# Mutating a nanobody against a Chloroflexota response regulator

A phenylalanine on a β-strand marks the binding site on this target, a response regulator from Chloroflexota. Helices and loops flank the strand with a mix of nonpolar and charged side chains. The binder is a 124-residue nanobody. All structures and binding changes described here are computational predictions, not experimental observations.

Target sequence: MSKIMIVDDDHTTVSLLQTLLELDGYDVIVVAKGTEVVNTAEQRTPDAILMDYHLADTDGVTVLKALRAHPTIAHTPVIITSGMDVSDEVMAAGADAFLVKPFEPGELPELFRQYIGE

Starting nanobody: EVQLVESGGGVVQPGGSLRLSCAASGFSISNYNMYWYRQAAGIERELIASIYTLGGTYYVDSVKGRFTISRDNSENTMYLQMNSLRAEDTGLYYCAAREAIIIPSLSRRIGSYWGQGTLVTVSS

Numbering runs sequentially along each chain and follows no antibody scheme. Each round mutates the running best nanobody and is compared with it.

## 1. Ile110Gln

Ile110 in CDR3 rests against target Gln114 and Tyr115, and its backbone hydrogen-bonds to Gln114. With Ile110Gln, predicted affinity worsens sharply. No reliable complex emerges, possibly because a polar amide replaces nonpolar packing poorly.

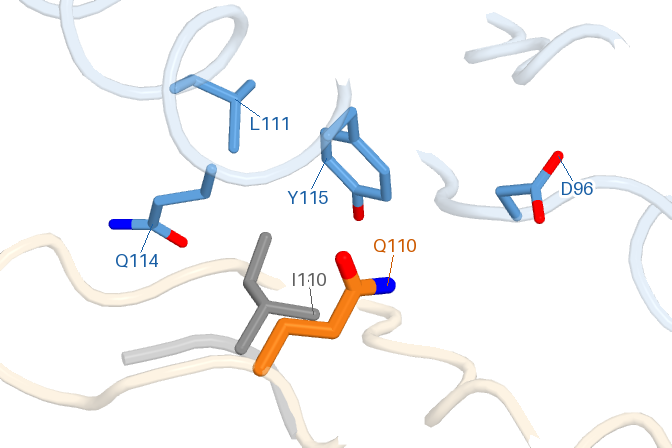
Ile110Gln, with the old side chain gray, the new one orange, and target Asp96, Leu111, Gln114 and Tyr115 blue. In every panel, a dashed line is a polar contact in that particular model; the text goes by what most predictions agree on, which may be fewer bonds.

## 2. Asn33Tyr

Asn33 in CDR1 hydrogen-bonds to the backbone of target Ala95. Computed affinity following Asn33Tyr turns out far lower. The variant's placement is uncertain, but a bulky ring may not fit where the small amide meets the target backbone.

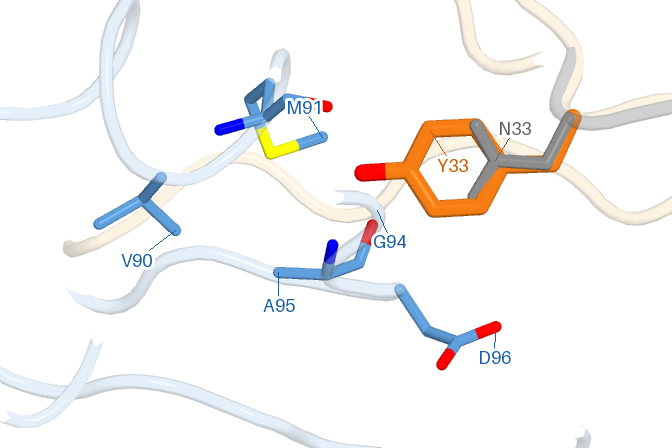
Asn33Tyr overlaid on the earlier pose, near target Met91, Gly94, Ala95 and Asp96.

## 3. Tyr58Phe+Arg98Leu+Leu106His

Tyr58 in CDR2 contacts target Arg68, Ala69 and Ala74. Arg98 in CDR3 forms a salt bridge with target Asp96, hydrogen-bonds to the His75 backbone and lies against Pro77 and Tyr115, near the like-charged Arg68. Binder Leu106 grazes target Glu107 and Leu111.

Built from the running best, this variant is predicted to be much the weaker binder. It has no dependable pose. Losing the arginine's contacts is a plausible cause, but the three mutations cannot be separated.

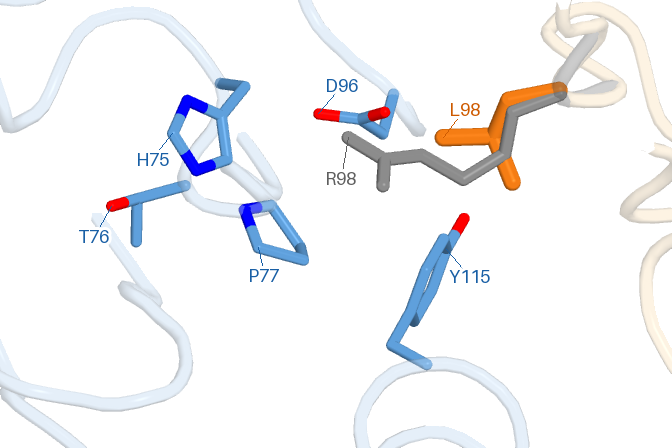
Arg98Leu overlaid on the earlier pose, near target His75, Pro77, Asp96 and Tyr115.

## 4. Ser107Pro

Ser107 in CDR3 makes no lasting contact with the target. After Ser107Pro, the nanobody is expected to bind more tightly, and the mutation is carried forward. Proline makes no lasting contact either, so contacts do not explain the gain. Its ring may restrict the loop to a favorable shape.

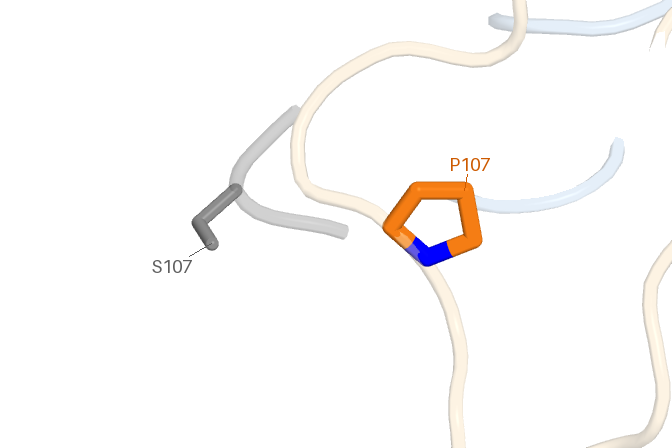
Ser107Pro, with the old binder overlaid on the new pose and no target residue close enough to draw.

## 5. Ile110Met

Binder Ile110 still lies against target Gln114 and Tyr115. Applied to the running best, Ile110Met strongly disfavors modelled binding, leaving no well-defined complex. Since both glutamine and the nonpolar methionine fare badly, isoleucine's compact, branched shape may matter here.

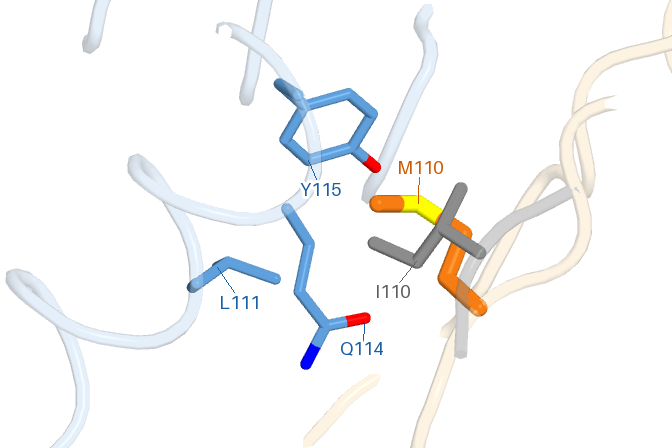
Ile110Met beside target Leu111, Gln114 and Tyr115.

## 6. Tyr52Arg

Tyr52 in CDR2 covers target Arg68, Ala93 and Gly94. The Tyr52Arg variant is assessed here, and its predicted binding is far weaker than that of the running best. Without a trustworthy pose, contacts cannot explain why this design tolerates the exchange so poorly.

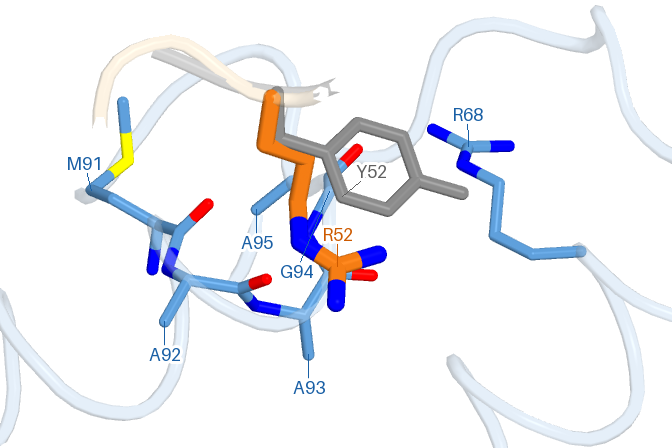
Tyr52Arg overlaid on the earlier pose, near target Arg68, Ala93 and Gly94.

## 7. Ala100Arg

Ala100 in CDR3 only brushes target Met91, Ala95 and Asp96. With Ala100Arg, predicted affinity worsens greatly. No clear binding arrangement appears, and there may be too little room for arginine despite the nearby acid.

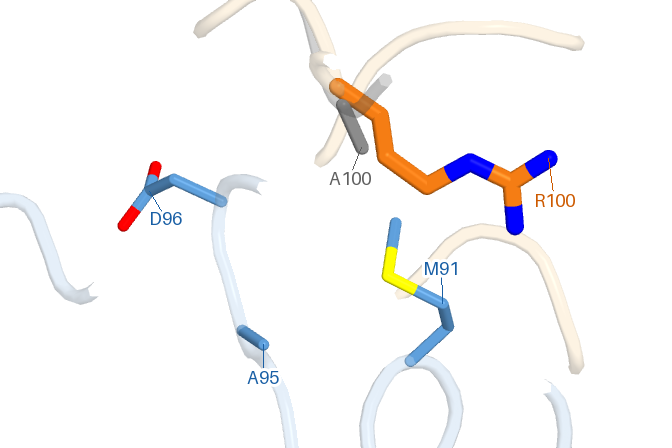
Ala100Arg overlaid on the earlier pose, near target Met91, Ala95 and Asp96.

## 8. Glu99Asp

Glu99 in CDR3 has marginal contact with target Asp96 and Tyr115. Computed affinity following Glu99Asp turns out much lower, and the pose is unresolved. Such light contacts do not explain the loss. The charge is unchanged, so the shorter side chain may disturb the loop itself.

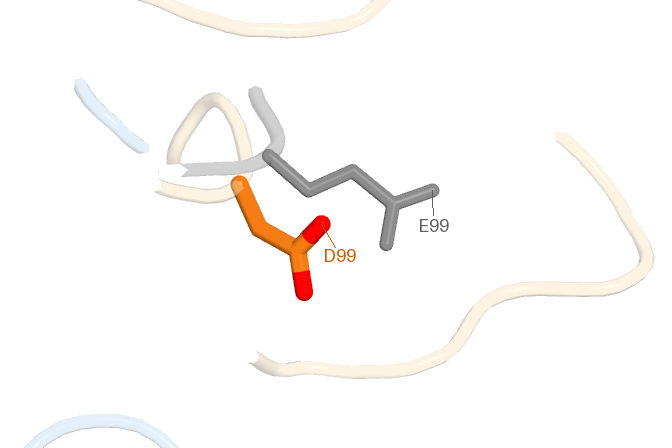
Glu99Asp overlaid on the earlier pose, with no target residue close enough to draw.

## 9. Ile101Trp

Ile101 in CDR3 forms backbone-to-backbone hydrogen bonds with target Asp96 and Phe98 and sits against Ala97. The Ile101Trp variant is modelled as the weaker binder. The hydrogen bonds survive, but the Ala97 contact disappears, as does that between binder Arg98 and target Tyr115. The large indole probably disrupts local packing.

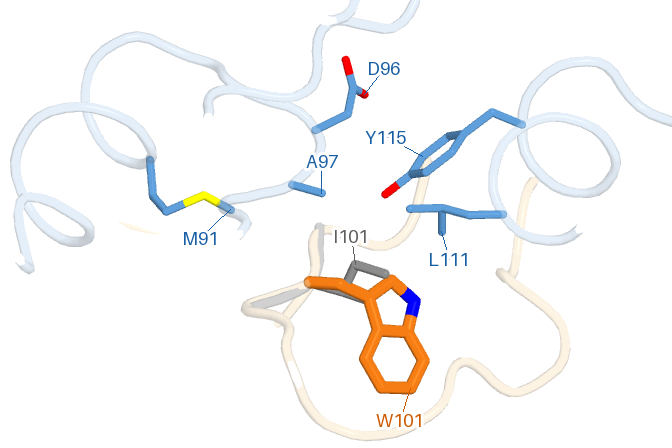
Ile101Trp among target Asp96, Ala97, Leu111 and Tyr115.

## 10. Arg98Glu

Binder Arg98 pairs with target Asp96, hydrogen-bonds to His75 and touches Pro77 and Tyr115. After Arg98Glu, the nanobody is expected to bind far more loosely. No convincing complex forms, plausibly because a shorter, negative side chain gives up those contacts and faces the negative Asp96.

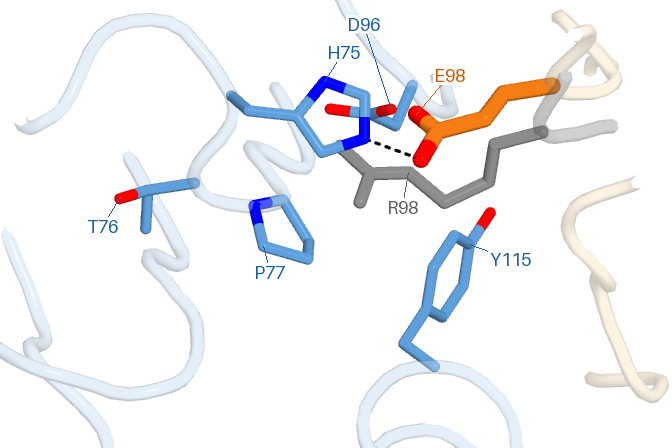
Arg98Glu beside target His75, Pro77, Asp96 and Tyr115.

## 11. Arg98Pro

Proline now replaces the same arginine, with its links to target His75, Pro77, Asp96 and Tyr115. Arg98Pro heavily disfavors predicted binding, and the placement is again unreliable. Proline lacks arginine's reach and hydrogen-bond donors, and may also distort the base of CDR3.

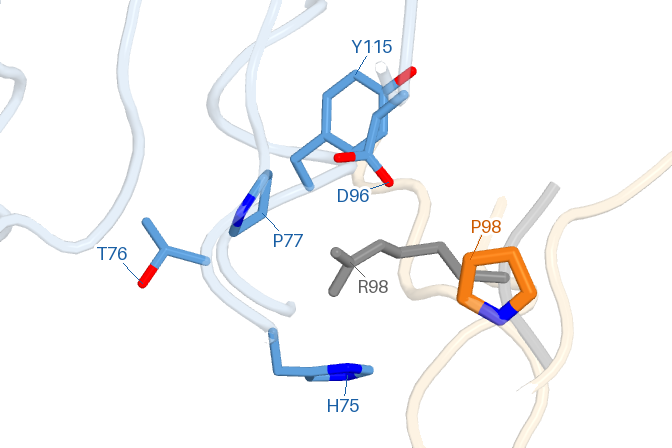
Arg98Pro overlaid on the earlier pose, near target His75, Pro77, Asp96 and Tyr115.

## 12. Ile102His

Ile102 in CDR3 leans on target Phe98, the strand's phenylalanine. For the Ile102His variant, computed binding is weaker than that of the running best. Histidine keeps that contact and also reaches target Ser87, which suggests that aliphatic character matters more here than added contact.

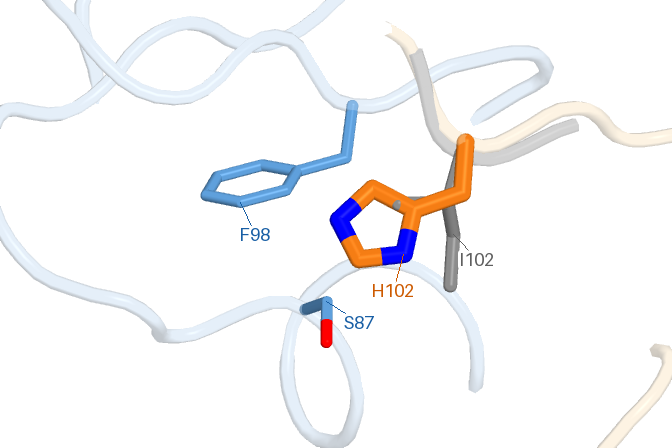
Ile102His beside target Ser87 and Phe98.

## 13. Tyr52Glu

Binder Tyr52 lies over target Arg68, Ala93 and Gly94. With Tyr52Glu, predicted affinity worsens steeply, and no settled pose results. Although glutamate could attract Arg68, that apparently does not compensate for the packing it removes.

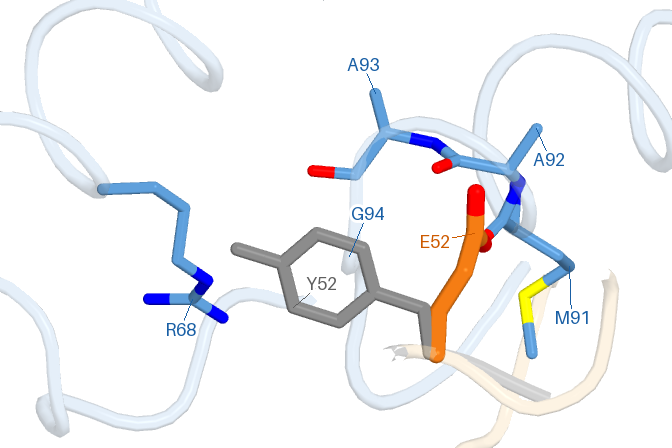
Tyr52Glu overlaid on the earlier pose, near target Arg68, Ala93 and Gly94.

## 14. Tyr52Phe

Tyr52Phe removes only the hydroxyl from the ring facing target Arg68, Ala93 and Gly94. Modelled affinity turns out essentially unchanged, and the running best keeps tyrosine. Phenylalanine makes the same contacts, so the hydroxyl seems dispensable in this design.

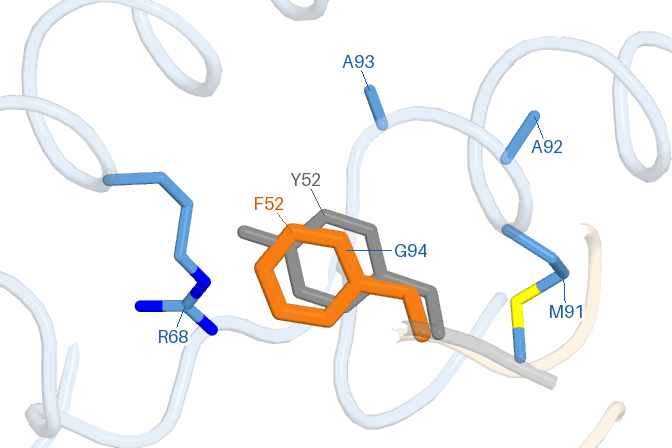
Tyr52Phe beside target Arg68, Ala93 and Gly94.

## 15. Tyr35Asn+Arg98Pro+Ile101Val

Tyr35 in CDR1 touches target His75. In CDR3, Arg98 engages target His75, Pro77, Asp96 and Tyr115, while Ile101 runs along target Asp96 to Phe98. The variant is predicted to be by far the weaker binder and has no credible pose. Arg98Pro alone is damaging enough in round 11 to account for this, so the other mutations cannot be judged.

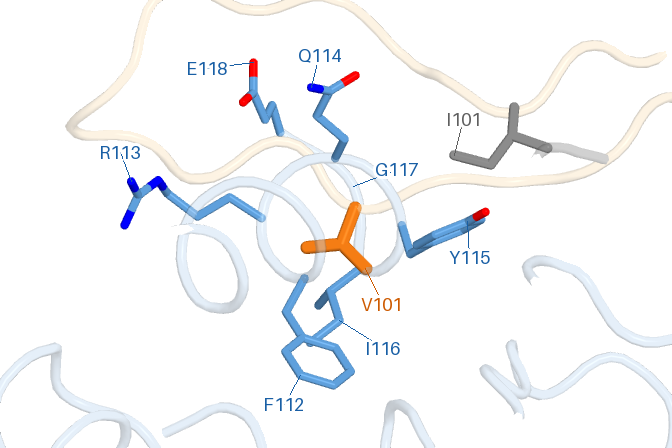
Ile101Val overlaid on the earlier pose, with target residues Phe112 through Glu118.

## 16. Leu54Glu+Ile102Val+Pro104Arg

Leu54 in CDR2 contacts target Asp88 and Ala92. In CDR3, Ile102 meets target Phe98, and Pro104 has no persistent partner. After these mutations, the nanobody is expected to bind much more tightly, and all three are carried forward.

Glu54 retains target Ala92, Val102 touches Ser87 and Phe98, and Arg104 skims Val100. Elsewhere, binder Ile103 gains packing against target Ala97, and binder Leu106 against target Leu99 and Phe103. Binder Asn33, Leu47 and Tyr52 lose their respective contacts with target Ala95, Ala74 and Ala93. CDR3 seems to settle more fully onto the nonpolar surface, though no single mutation can be credited.

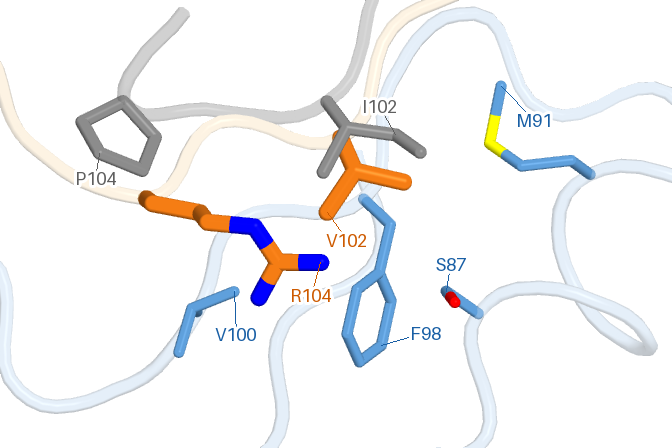
Ile102Val+Pro104Arg with target Ser87, Met91, Phe98 and Val100.

## 17. Tyr52Arg

Binder Tyr52 now hydrogen-bonds to target Arg68 and rests on Gly94. Applied to this running best, Tyr52Arg strongly favors predicted binding and is kept.

Arg52 lies against target Arg68 and Gly94 and hydrogen-bonds to the backbone of Ala74, which binder Tyr58 no longer touches. The new interactions apparently outweigh the closeness of two positive charges. The contrast with round 6 suggests that the round 16 mutations shift the interface enough to accommodate arginine.

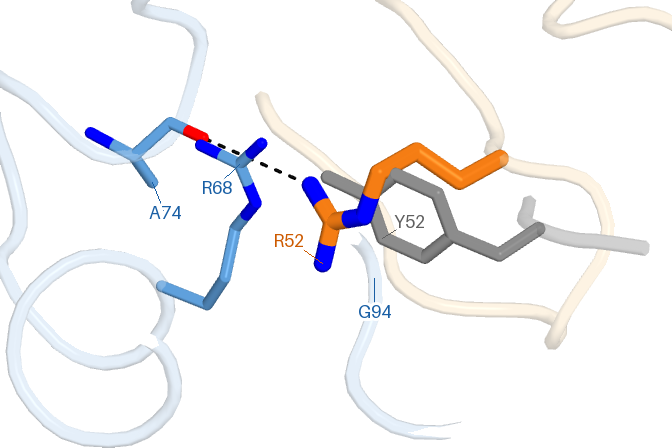
Tyr52Arg beside target Arg68, Ala74 and Gly94.

## 18. Arg52Phe

Binder Arg52 spans target Arg68, Gly94 and the Ala74 backbone. For the Arg52Phe variant, modelled binding is weaker than that of the running best. Phenylalanine retains only Arg68. Binder Glu54, Tyr58 and Val102 gain contacts with target Ala93, Ala74 and Met91, respectively, but these seemingly cannot replace the lost hydrogen bond and Gly94 packing.

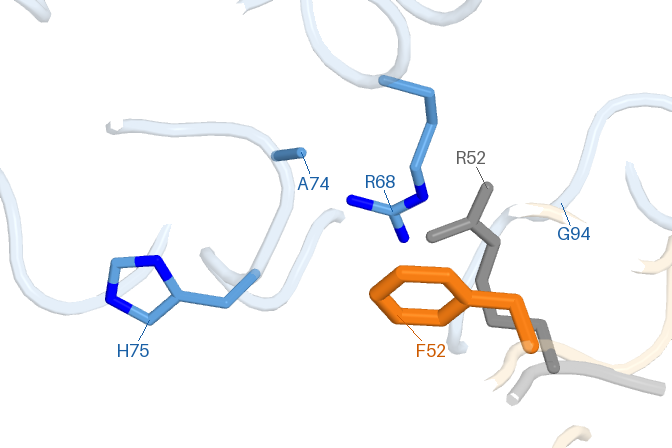
Arg52Phe beside target Arg68, Ala74, His75 and Gly94.

## What the target wants from a binder

The best design overall comes from round 17 and carries Tyr52Arg+Leu54Glu+Ile102Val+Pro104Arg+Ser107Pro. It is predicted to bind far better than the start, with a confidently modelled interface.

Final nanobody: EVQLVESGGGVVQPGGSLRLSCAASGFSISNYNMYWYRQAAGIERELIASIRTEGGTYYVDSVKGRFTISRDNSENTMYLQMNSLRAEDTGLYYCAAREAIVIRSLPRRIGSYWGQGTLVTVSS

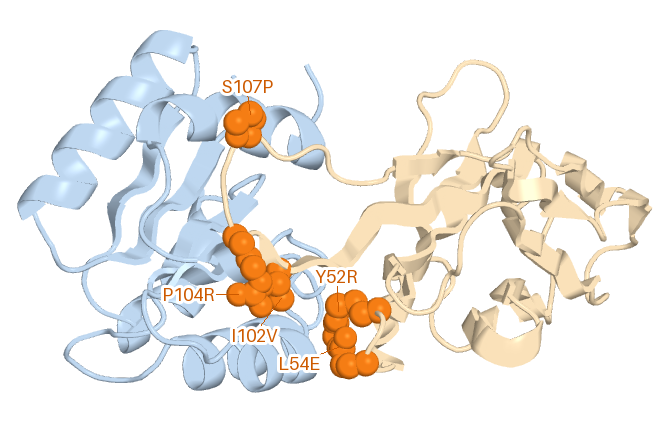
The final complex, with the target pale blue, the binder pale orange and side chains that differ from the start as orange spheres.

The predictions favor a CDR3 that pairs with the target strand and covers the adjoining nonpolar surface. Binder Ile101 and Ile103 supply backbone hydrogen bonds along target Asp96, Phe98 and Val100. Aliphatic side chains provide the packing: Val102 on target Phe98, Ile103 and Leu106 around target Leu99 and Leu111, and the branched Ile110 against target Gln114 and Tyr115. Proline is favored at binder position 107, where it ultimately touches target Glu107. Arginine is preferred at binder position 98, although only its packing on Tyr115 persists in the final model.

Outside CDR3, the predictions favor the small, polar Asn33, now bonded to target Asp96. They favor arginine at binder position 52 only once the round 16 mutations are present, and before that tyrosine and phenylalanine serve about equally.

In the backgrounds tested, the predictions disfavor bulky replacements at binder positions 33, 100 and 101, glutamate at 52 or 98, proline at 98, aspartate at 99, histidine at 102, and glutamine or methionine at 110. As position 52 shows, a rejected mutation can merit another test once the surrounding interface changes.